# An antibody Fv against a PqqD family protein

A helix-borne phenylalanine, with a lysine beside it and a glutamate one turn along, marks this site on the target, a PqqD family protein from Bacillota. All structures and binding changes described here come from computer prediction, with nothing measured at the bench.

Target sequence: MDQNTNPEARNGDRKYRVRPGFVLREIAGEAAIIPVDGQGAFGNAIMAPNQTAAFLWKAFEQPRTIEEVVAAALEQFDAPRDTIRPAVEKFVMESLNLKTFEEVV

Starting Fv: VH: QVQLQQPGAELVQPGTSVRLSCKASGYVFTFYFMHWVKQRPGQGLEWIGEINPENGKTNYNEKFKTKATLTVDKSSSTAYMQLSSLTSEDSAVYYCTRSSLLLATFDYWGQGTLVTVSA VL: DIQMTQSPASLSASVGETVTITCRASGNINNYLAWYQQKQGKSPQLLVYNANILGDGVPSRFSGSESGTQYSLKINSLQPEDFGSYYCQHGYSYPFTFGSGTKLELK

In silico complex, binder last:
């Protein structure tokens, strides 16, 4: 019995988080994402997220759905939902592709 | 839906200044760094600099540090680049482009403004 | 500054051929490398980021790869719309720099 065949509703139940082995730190007033175990393409390199990326990263330090983080971002930023949601979605997709995020089953 | 709108051309005289505009729409302007890139005819691409629209902080390619000044107007979602003391070396197409949230990867580009400096 | 040495400067090929364009970084850039396509009279468009990840909507006939400080863009089975110029760009450290470009022309 599948009363809802909307693929977007099923994607809304999926949770994502920062992979173990990456930490966000503040260095000299600037945010940095540091691989603590040297995995992947980010071996010795430091990613330097902007203020928005740092907010989204922190929101996904615990398993969260995209909708939960969109709600948090709407409280933090004075911007329409139809511009915030694509930004959160793209951030998650890029982070999954960079292997800094994982889906939580 | 993401658009970066630039005027098509500017004809200017040597020794003057010009201010180029880049109007952003379809995304949260303050979330993403704006960058400017120069392309002379038959030559490659040069990164000029970036600006954080949230706070106005800039980083410049040292080659352009005395030539270009980057600013933003948050209320109109518009980025600006002023080019000063124009010479024929400044004749080029100038692009504004947005970087992604985590990387200096330019995912959306304006159509470019052709600046022609003629005596 | 990190320099990107791109080769070849020009390349002639026929529809259906496979071509490879390379960039060598003068120092370690940790895969912070992107590839762009620029068609005649148009602005650049992102093809590949982080050395080997396709941008949104980019056909799977494009692929990026890396070995040390050498990066490659491969285009399988060229289509008519693939002719134009290609640039690599590193985003590892200031200043960000581009390769000199490769003009891909129909033979």

Numbering is sequential along each chain. Binder residues are labelled heavy-chain or light-chain, and unlabelled residues belong to the target. Each mutant is made from, and compared with, the best design so far, called the baseline.

## 1. Heavy-chain F31E

Predicted binding after heavy-chain F31E is sharply reduced. In CDR-H1, the phenylalanine rests against Thr52, Phe77, Ile84 and Ala87, with a backbone hydrogen bond to target Asn50. The mutant cannot be placed reliably, probably because this largely nonpolar patch offers little to a charge. Phenylalanine stays.

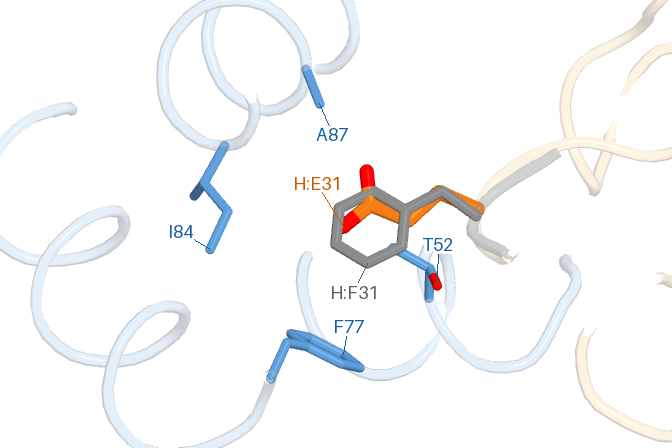
Heavy-chain F31E laid onto the earlier pose, with the old side chain gray, the new one orange, and target Thr52, Phe77, Ile84 and Ala87 blue. Dashes in these pictures mark polar contacts in a single prediction; the description keeps to bonds found in a majority of the models.

## 2. Light-chain D56K

The binder bearing light-chain D56K is predicted to engage the target less tightly than the baseline. The CDR-L2 aspartate forms a salt bridge with Lys90, whereas lysine finds no lasting partner. Losing that pairing seems to outweigh new heavy-chain contacts with Gln51, Ser95 and Leu98. The change is dropped.

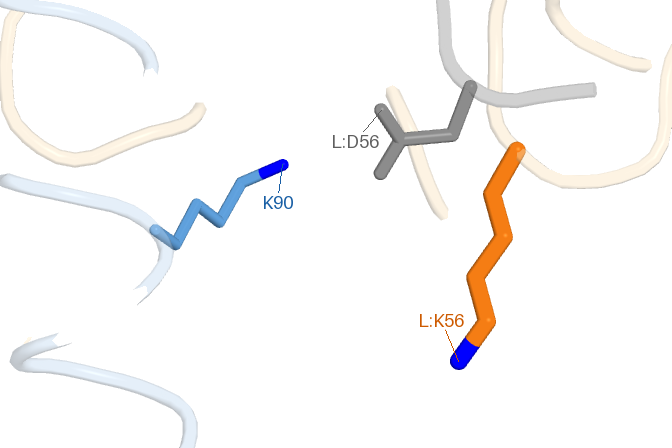
Light-chain D56K with target Lys90.

## 3. Heavy-chain S100N

Swap in heavy-chain S100N and the modelled binder ends up far weaker. The CDR-H3 serine only grazes Glu94, and asparagine brushes Lys90 as well while the binder shifts position. Such faint contacts do not explain the size of the loss. The baseline stands.

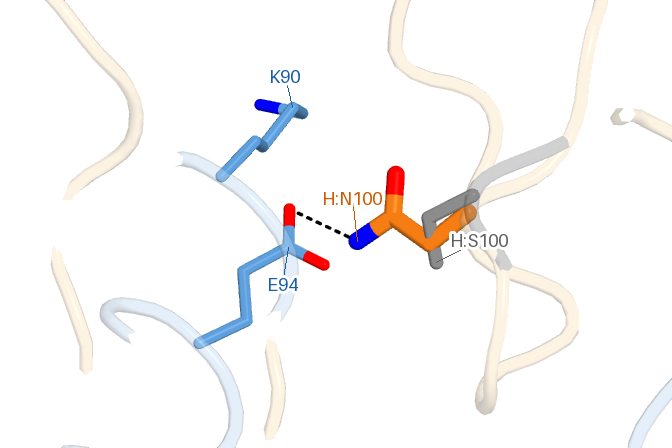
Heavy-chain S100N with target Lys90 and Glu94.

## 4. Light-chain N30F

With light-chain N30F in the binder, predicted affinity roughly holds. The CDR-L1 asparagine skims Asn44, and phenylalanine merely skims Ala41, Phe42 and Gly43 instead, apparently burying too little to matter. The change is not kept.

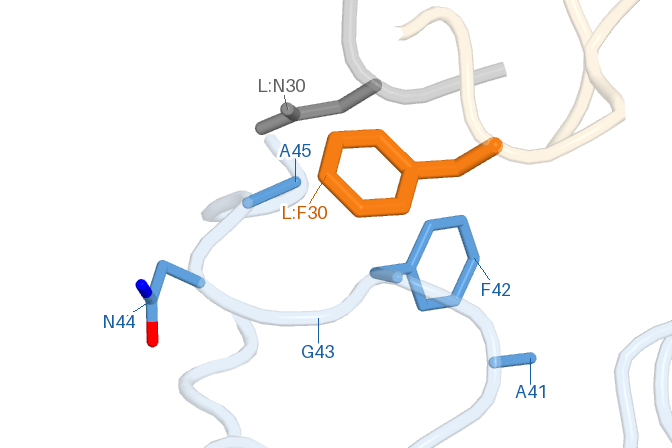
Light-chain N30F with target Ala41 through Ala45.

## 5. Heavy-chain S100Y

Predicted binding after heavy-chain S100Y is improved. Where serine hardly reaches the helix, tyrosine lies against Lys90 and Glu94, and heavy-chain Leu101 and Leu102 gain backbone hydrogen bonds to Glu94. The ring plausibly seats the loop, offsetting the loss of the light-chain Asp56 salt bridge and the approach of heavy-chain Arg98 to the like-charged Lys90. This mutant becomes the baseline.

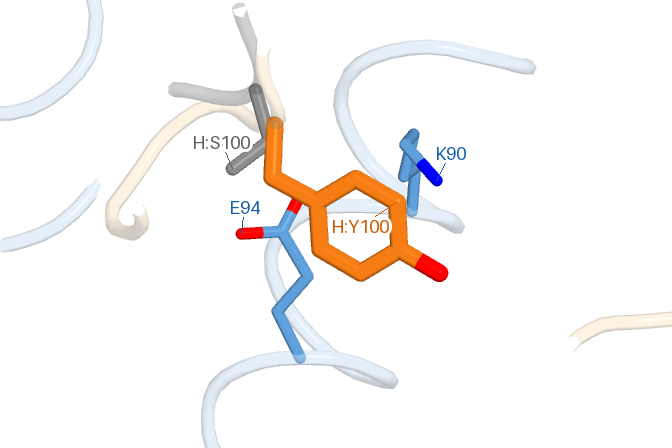
Heavy-chain S100Y with target Lys90 and Glu94.

## 6. Heavy-chain D107F

The binder bearing heavy-chain D107F is expected to engage the target far less tightly. In the baseline, this CDR-H3 aspartate forms a salt bridge with Lys90, while phenylalanine makes no persistent contact. Light-chain Asp56 regains its bridge to Lys90, but that appears to be a poor substitute. Aspartate stays.

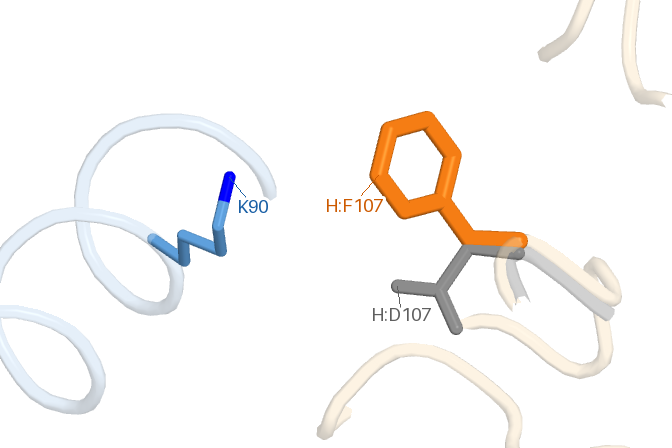
Heavy-chain D107F with target Lys90.

## 7. Heavy-chain L102F

Swap in heavy-chain L102F and the prediction is a much weaker binder. The CDR-H3 leucine sits against Phe91 and Leu98, with its backbone bonded to Glu94. The mutant yields no trustworthy arrangement, which suggests that a rigid ring fits this space poorly. The baseline is unchanged.

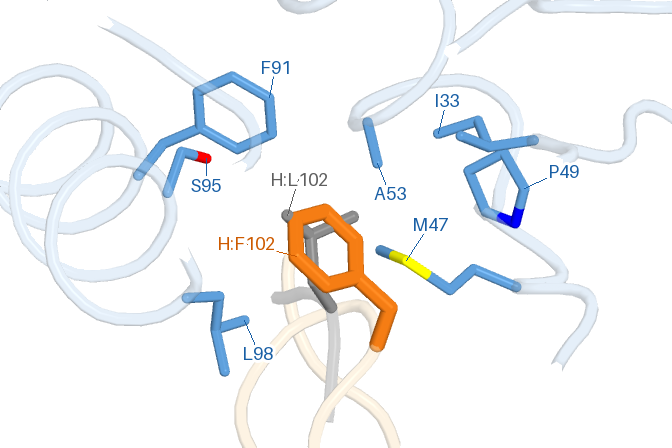
Heavy-chain L102F with target residues including Met47, Phe91 and Leu98.

## 8. Heavy-chain Y100M

With heavy-chain Y100M in place, computed affinity falls. Methionine keeps tyrosine's packing against Glu94 but not Lys90. The binder shifts, the loop's backbone hydrogen bonds to Glu94 disappear, and heavy-chain Asp107 comes near that same acid. A flexible chain seems to brace the loop less well than a ring, and tyrosine stays.

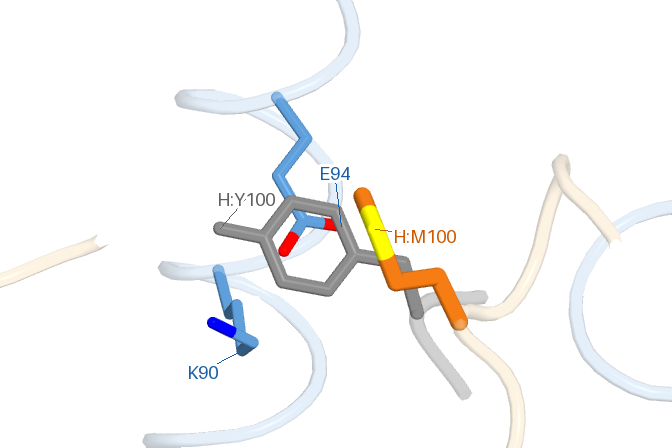
Heavy-chain Y100M with target Lys90 and Glu94.

## 9. Heavy-chain Y100E

Modelled binding after heavy-chain Y100E is reduced. Glutamate lies against the like-charged Glu94 and does not pair with Lys90. The backbone hydrogen bonds to Glu94 again vanish, and heavy-chain Leu102 leaves Leu98. Repulsion and the missing ring may both contribute. The change is dropped.

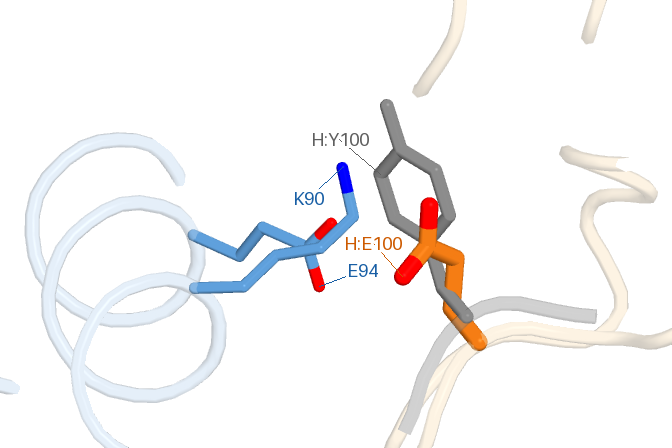
Heavy-chain Y100E with target Lys90 and Glu94.

## 10. Heavy-chain L102I

The binder bearing heavy-chain L102I is predicted to hold the target far less tightly. Isoleucine retains leucine's contacts and adds packing against Met47, Glu94 and Ser95, so the contacts do not account for the result. Branching next to the backbone might strain the loop. Leucine stays.

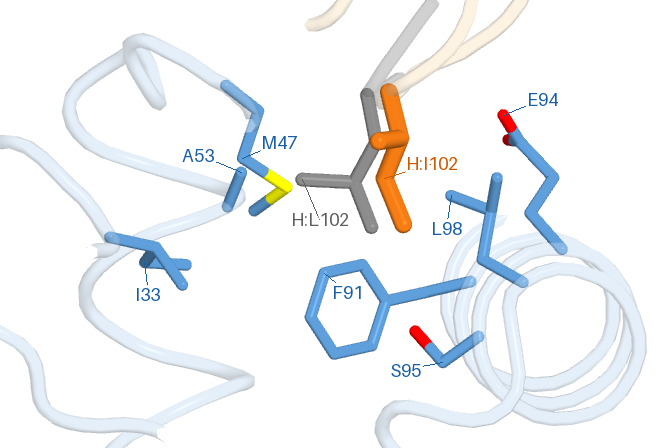
Heavy-chain L102I with target residues including Met47, Phe91, Glu94, Ser95 and Leu98.

## 11. Heavy-chain E54L

Swap in heavy-chain E54L and the computed binder ends up much weaker. Either side chain at this CDR-H2 position leans on Gln51, although glutamate may better suit that polar neighbour. Elsewhere, Lys90 trades its salt bridge with heavy-chain Asp107 for one with light-chain Asp56, so the cost could be indirect. The baseline stands.

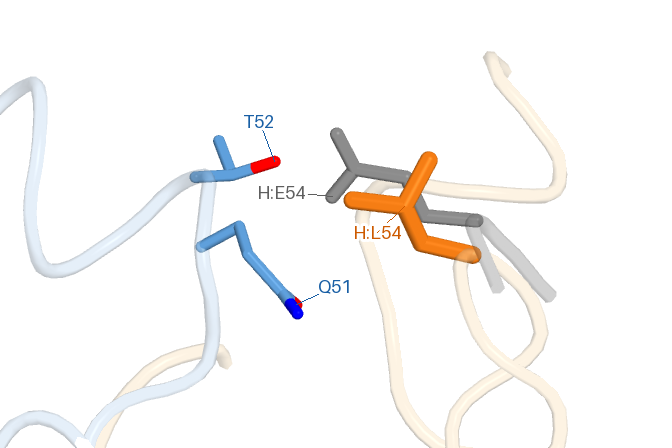
Heavy-chain E54L with target Gln51 and Thr52.

## 12. Heavy-chain L101F

Put heavy-chain L101F into the binder and predicted affinity rises. The CDR-H3 leucine contacts Ala87, Lys90 and Phe91. Phenylalanine keeps these and the backbone hydrogen bond to Glu94, and extends its packing to Ala53, Leu56 and Glu94. It appears to fill a mostly hydrophobic pocket between helices more completely. This mutant becomes the baseline.

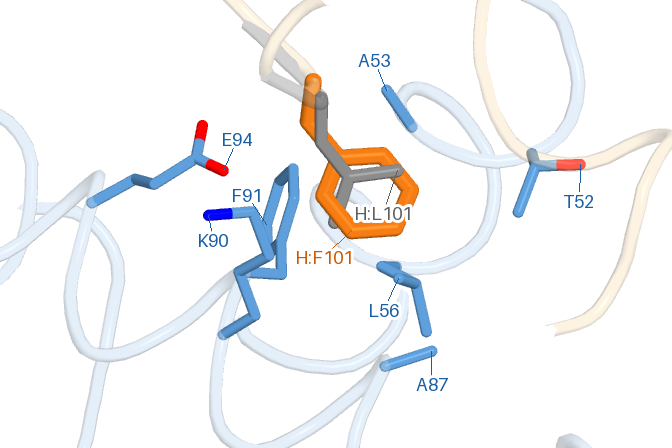
Heavy-chain L101F with target residues including Ala53, Leu56, Ala87 and Phe91.

## 13. Heavy-chain R98Y

Expected binding after heavy-chain R98Y is greatly reduced. Tyrosine removes a positive charge near Lys90 but makes no stable target contact, and heavy-chain Phe101 loses its packing against that lysine. Despite its awkward charge, arginine may support the shape of CDR-H3, and it is retained.

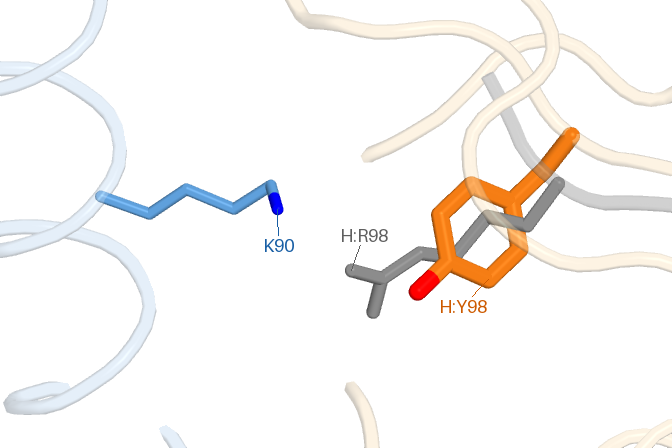
Heavy-chain R98Y with target Lys90.

## 14. Heavy-chain F33Q

The binder bearing heavy-chain F33Q is predicted to engage the target more tightly. The CDR-H1 phenylalanine presses on target Asn50, which glutamine only just reaches. The contacts do not explain the gain, though a slimmer, polar side chain may be easier to accommodate beside that amide. This mutant becomes the baseline.

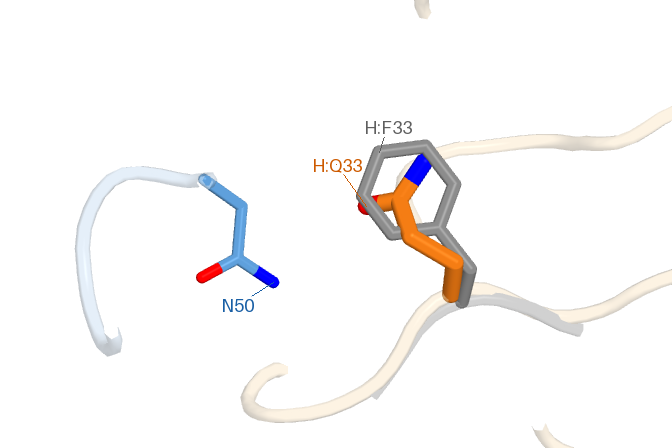
Heavy-chain F33Q with target Asn50.

## 15. Heavy-chain L103F

Swap in heavy-chain L103F and the modelled binder is far weaker. Both side chains meet Leu98, but in the mutant heavy-chain Phe101 loses Leu56 and heavy-chain Leu102 loses its backbone hydrogen bond to Glu94. The added bulk probably unseats these CDR-H3 neighbours. Leucine stays.

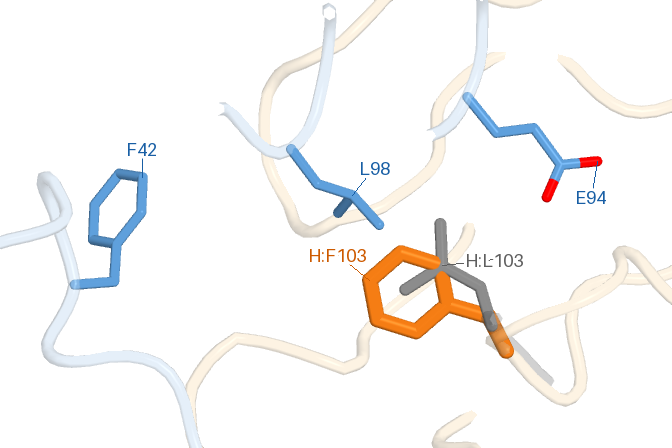
Heavy-chain L103F with target Phe42, Glu94 and Leu98.

## 16. Light-chain Y32N

With light-chain Y32N in the binder, computed affinity stays about level. The CDR-L1 tyrosine rests on Phe42 and Ala45, while asparagine has no consistent contact, suggesting that this packing contributes little. The change is not carried forward.

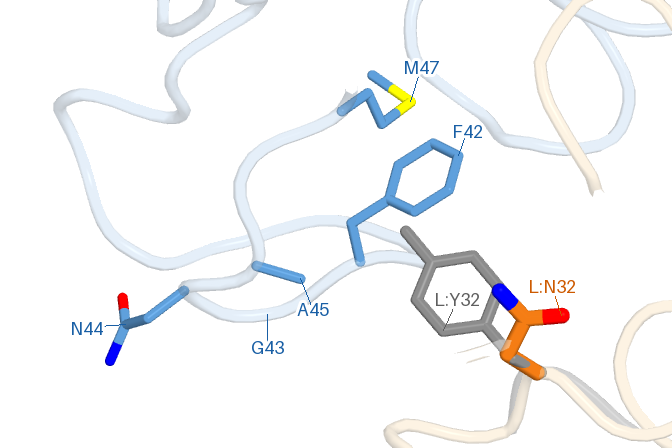
Light-chain Y32N with target Phe42 through Ala45 and Met47.

## 17. Heavy-chain F101V

Predicted binding after heavy-chain F101V is steeply reduced. Valine keeps Ala53, Phe91 and the backbone hydrogen bond to Glu94, but falls short of Leu56, Ala87 and Lys90. Heavy-chain Tyr32 also loses Lys90. The trend from valine through leucine to phenylalanine suggests that filling this pocket matters. Phenylalanine stays.

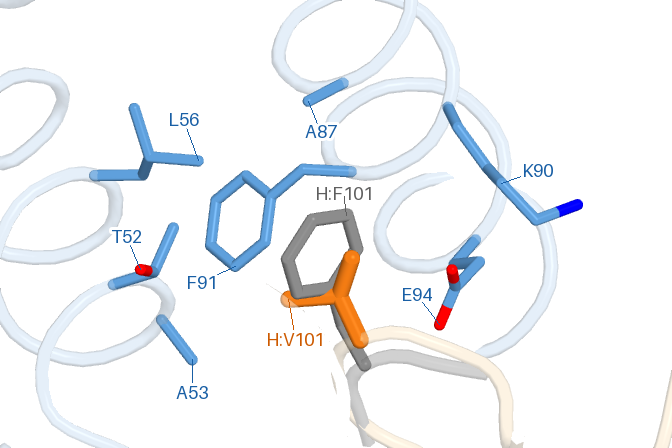
Heavy-chain F101V with target residues including Ala53, Leu56, Ala87, Lys90 and Phe91.

## 18. Heavy-chain F31I

The binder bearing heavy-chain F31I is expected to engage the target much less tightly. Isoleucine preserves the backbone hydrogen bond to target Asn50 and the packing against Thr52 and Phe77, but misses Ile84 and Ala87. Heavy-chain Phe101 also loses Leu56. Hydrophobicity seems insufficient without the ring's reach, and the change is dropped.

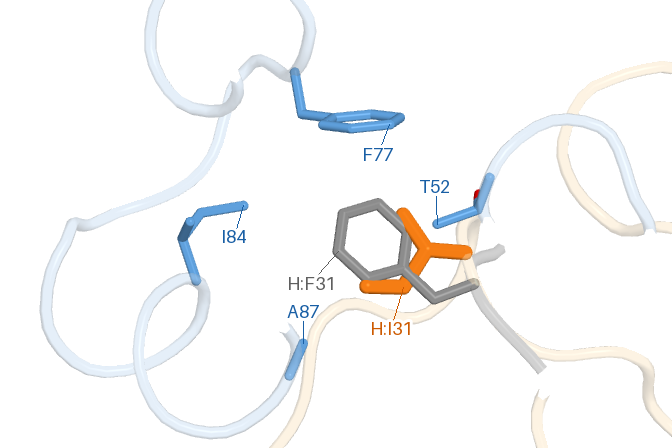
Heavy-chain F31I with target Thr52, Phe77, Ile84 and Ala87.

## The final design and what the target favors

The best design carries heavy-chain F33Q, S100Y and L101F. It is predicted to bind far better than the starting Fv, and its interface is modelled with confidence.

Final Fv: VH: QVQLQQPGAELVQPGTSVRLSCKASGYVFTFYQMHWVKQRPGQGLEWIGEINPENGKTNYNEKFKTKATLTVDKSSSTAYMQLSSLTSEDSAVYYCTRSYFLLATFDYWGQGTLVTVSA VL: DIQMTQSPASLSASVGETVTITCRASGNINNYLAWYQQKQGKSPQLLVYNANILGDGVPSRFSGSESGTQYSLKINSLQPEDFGSYYCQHGYSYPFTFGSGTKLELK

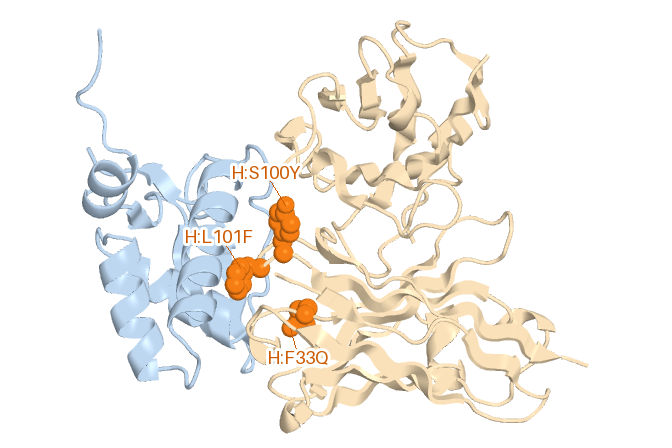
The final complex, with the target pale blue, the binder pale orange and side chains that differ from the start as orange spheres.

The predictions favor an interface carried by the heavy chain, with aromatic rings in distinct places. Heavy-chain Phe31 spans the patch from Thr52 to Ile84, heavy-chain Tyr100 lies along Lys90 and Glu94, and heavy-chain Phe101 reaches past Phe91 to Leu56. Leucine is preferred at heavy-chain 102 and 103, against Leu98, with the CDR-H3 backbone hydrogen-bonded to Glu94.

Around this core, the predictions favor heavy-chain Asp107 paired with Lys90, heavy-chain Gln33 and Glu54 beside target Asn50 and Gln51, and retention of heavy-chain Arg98. Light-chain positions 30 and 32 appear tolerant of the changes tried. The modelled results argue against replacing the core rings with smaller or acidic side chains, putting phenylalanine at heavy-chain 102 or 103 or isoleucine at 102, and exchanging the supporting charged residues for hydrophobic or aromatic ones.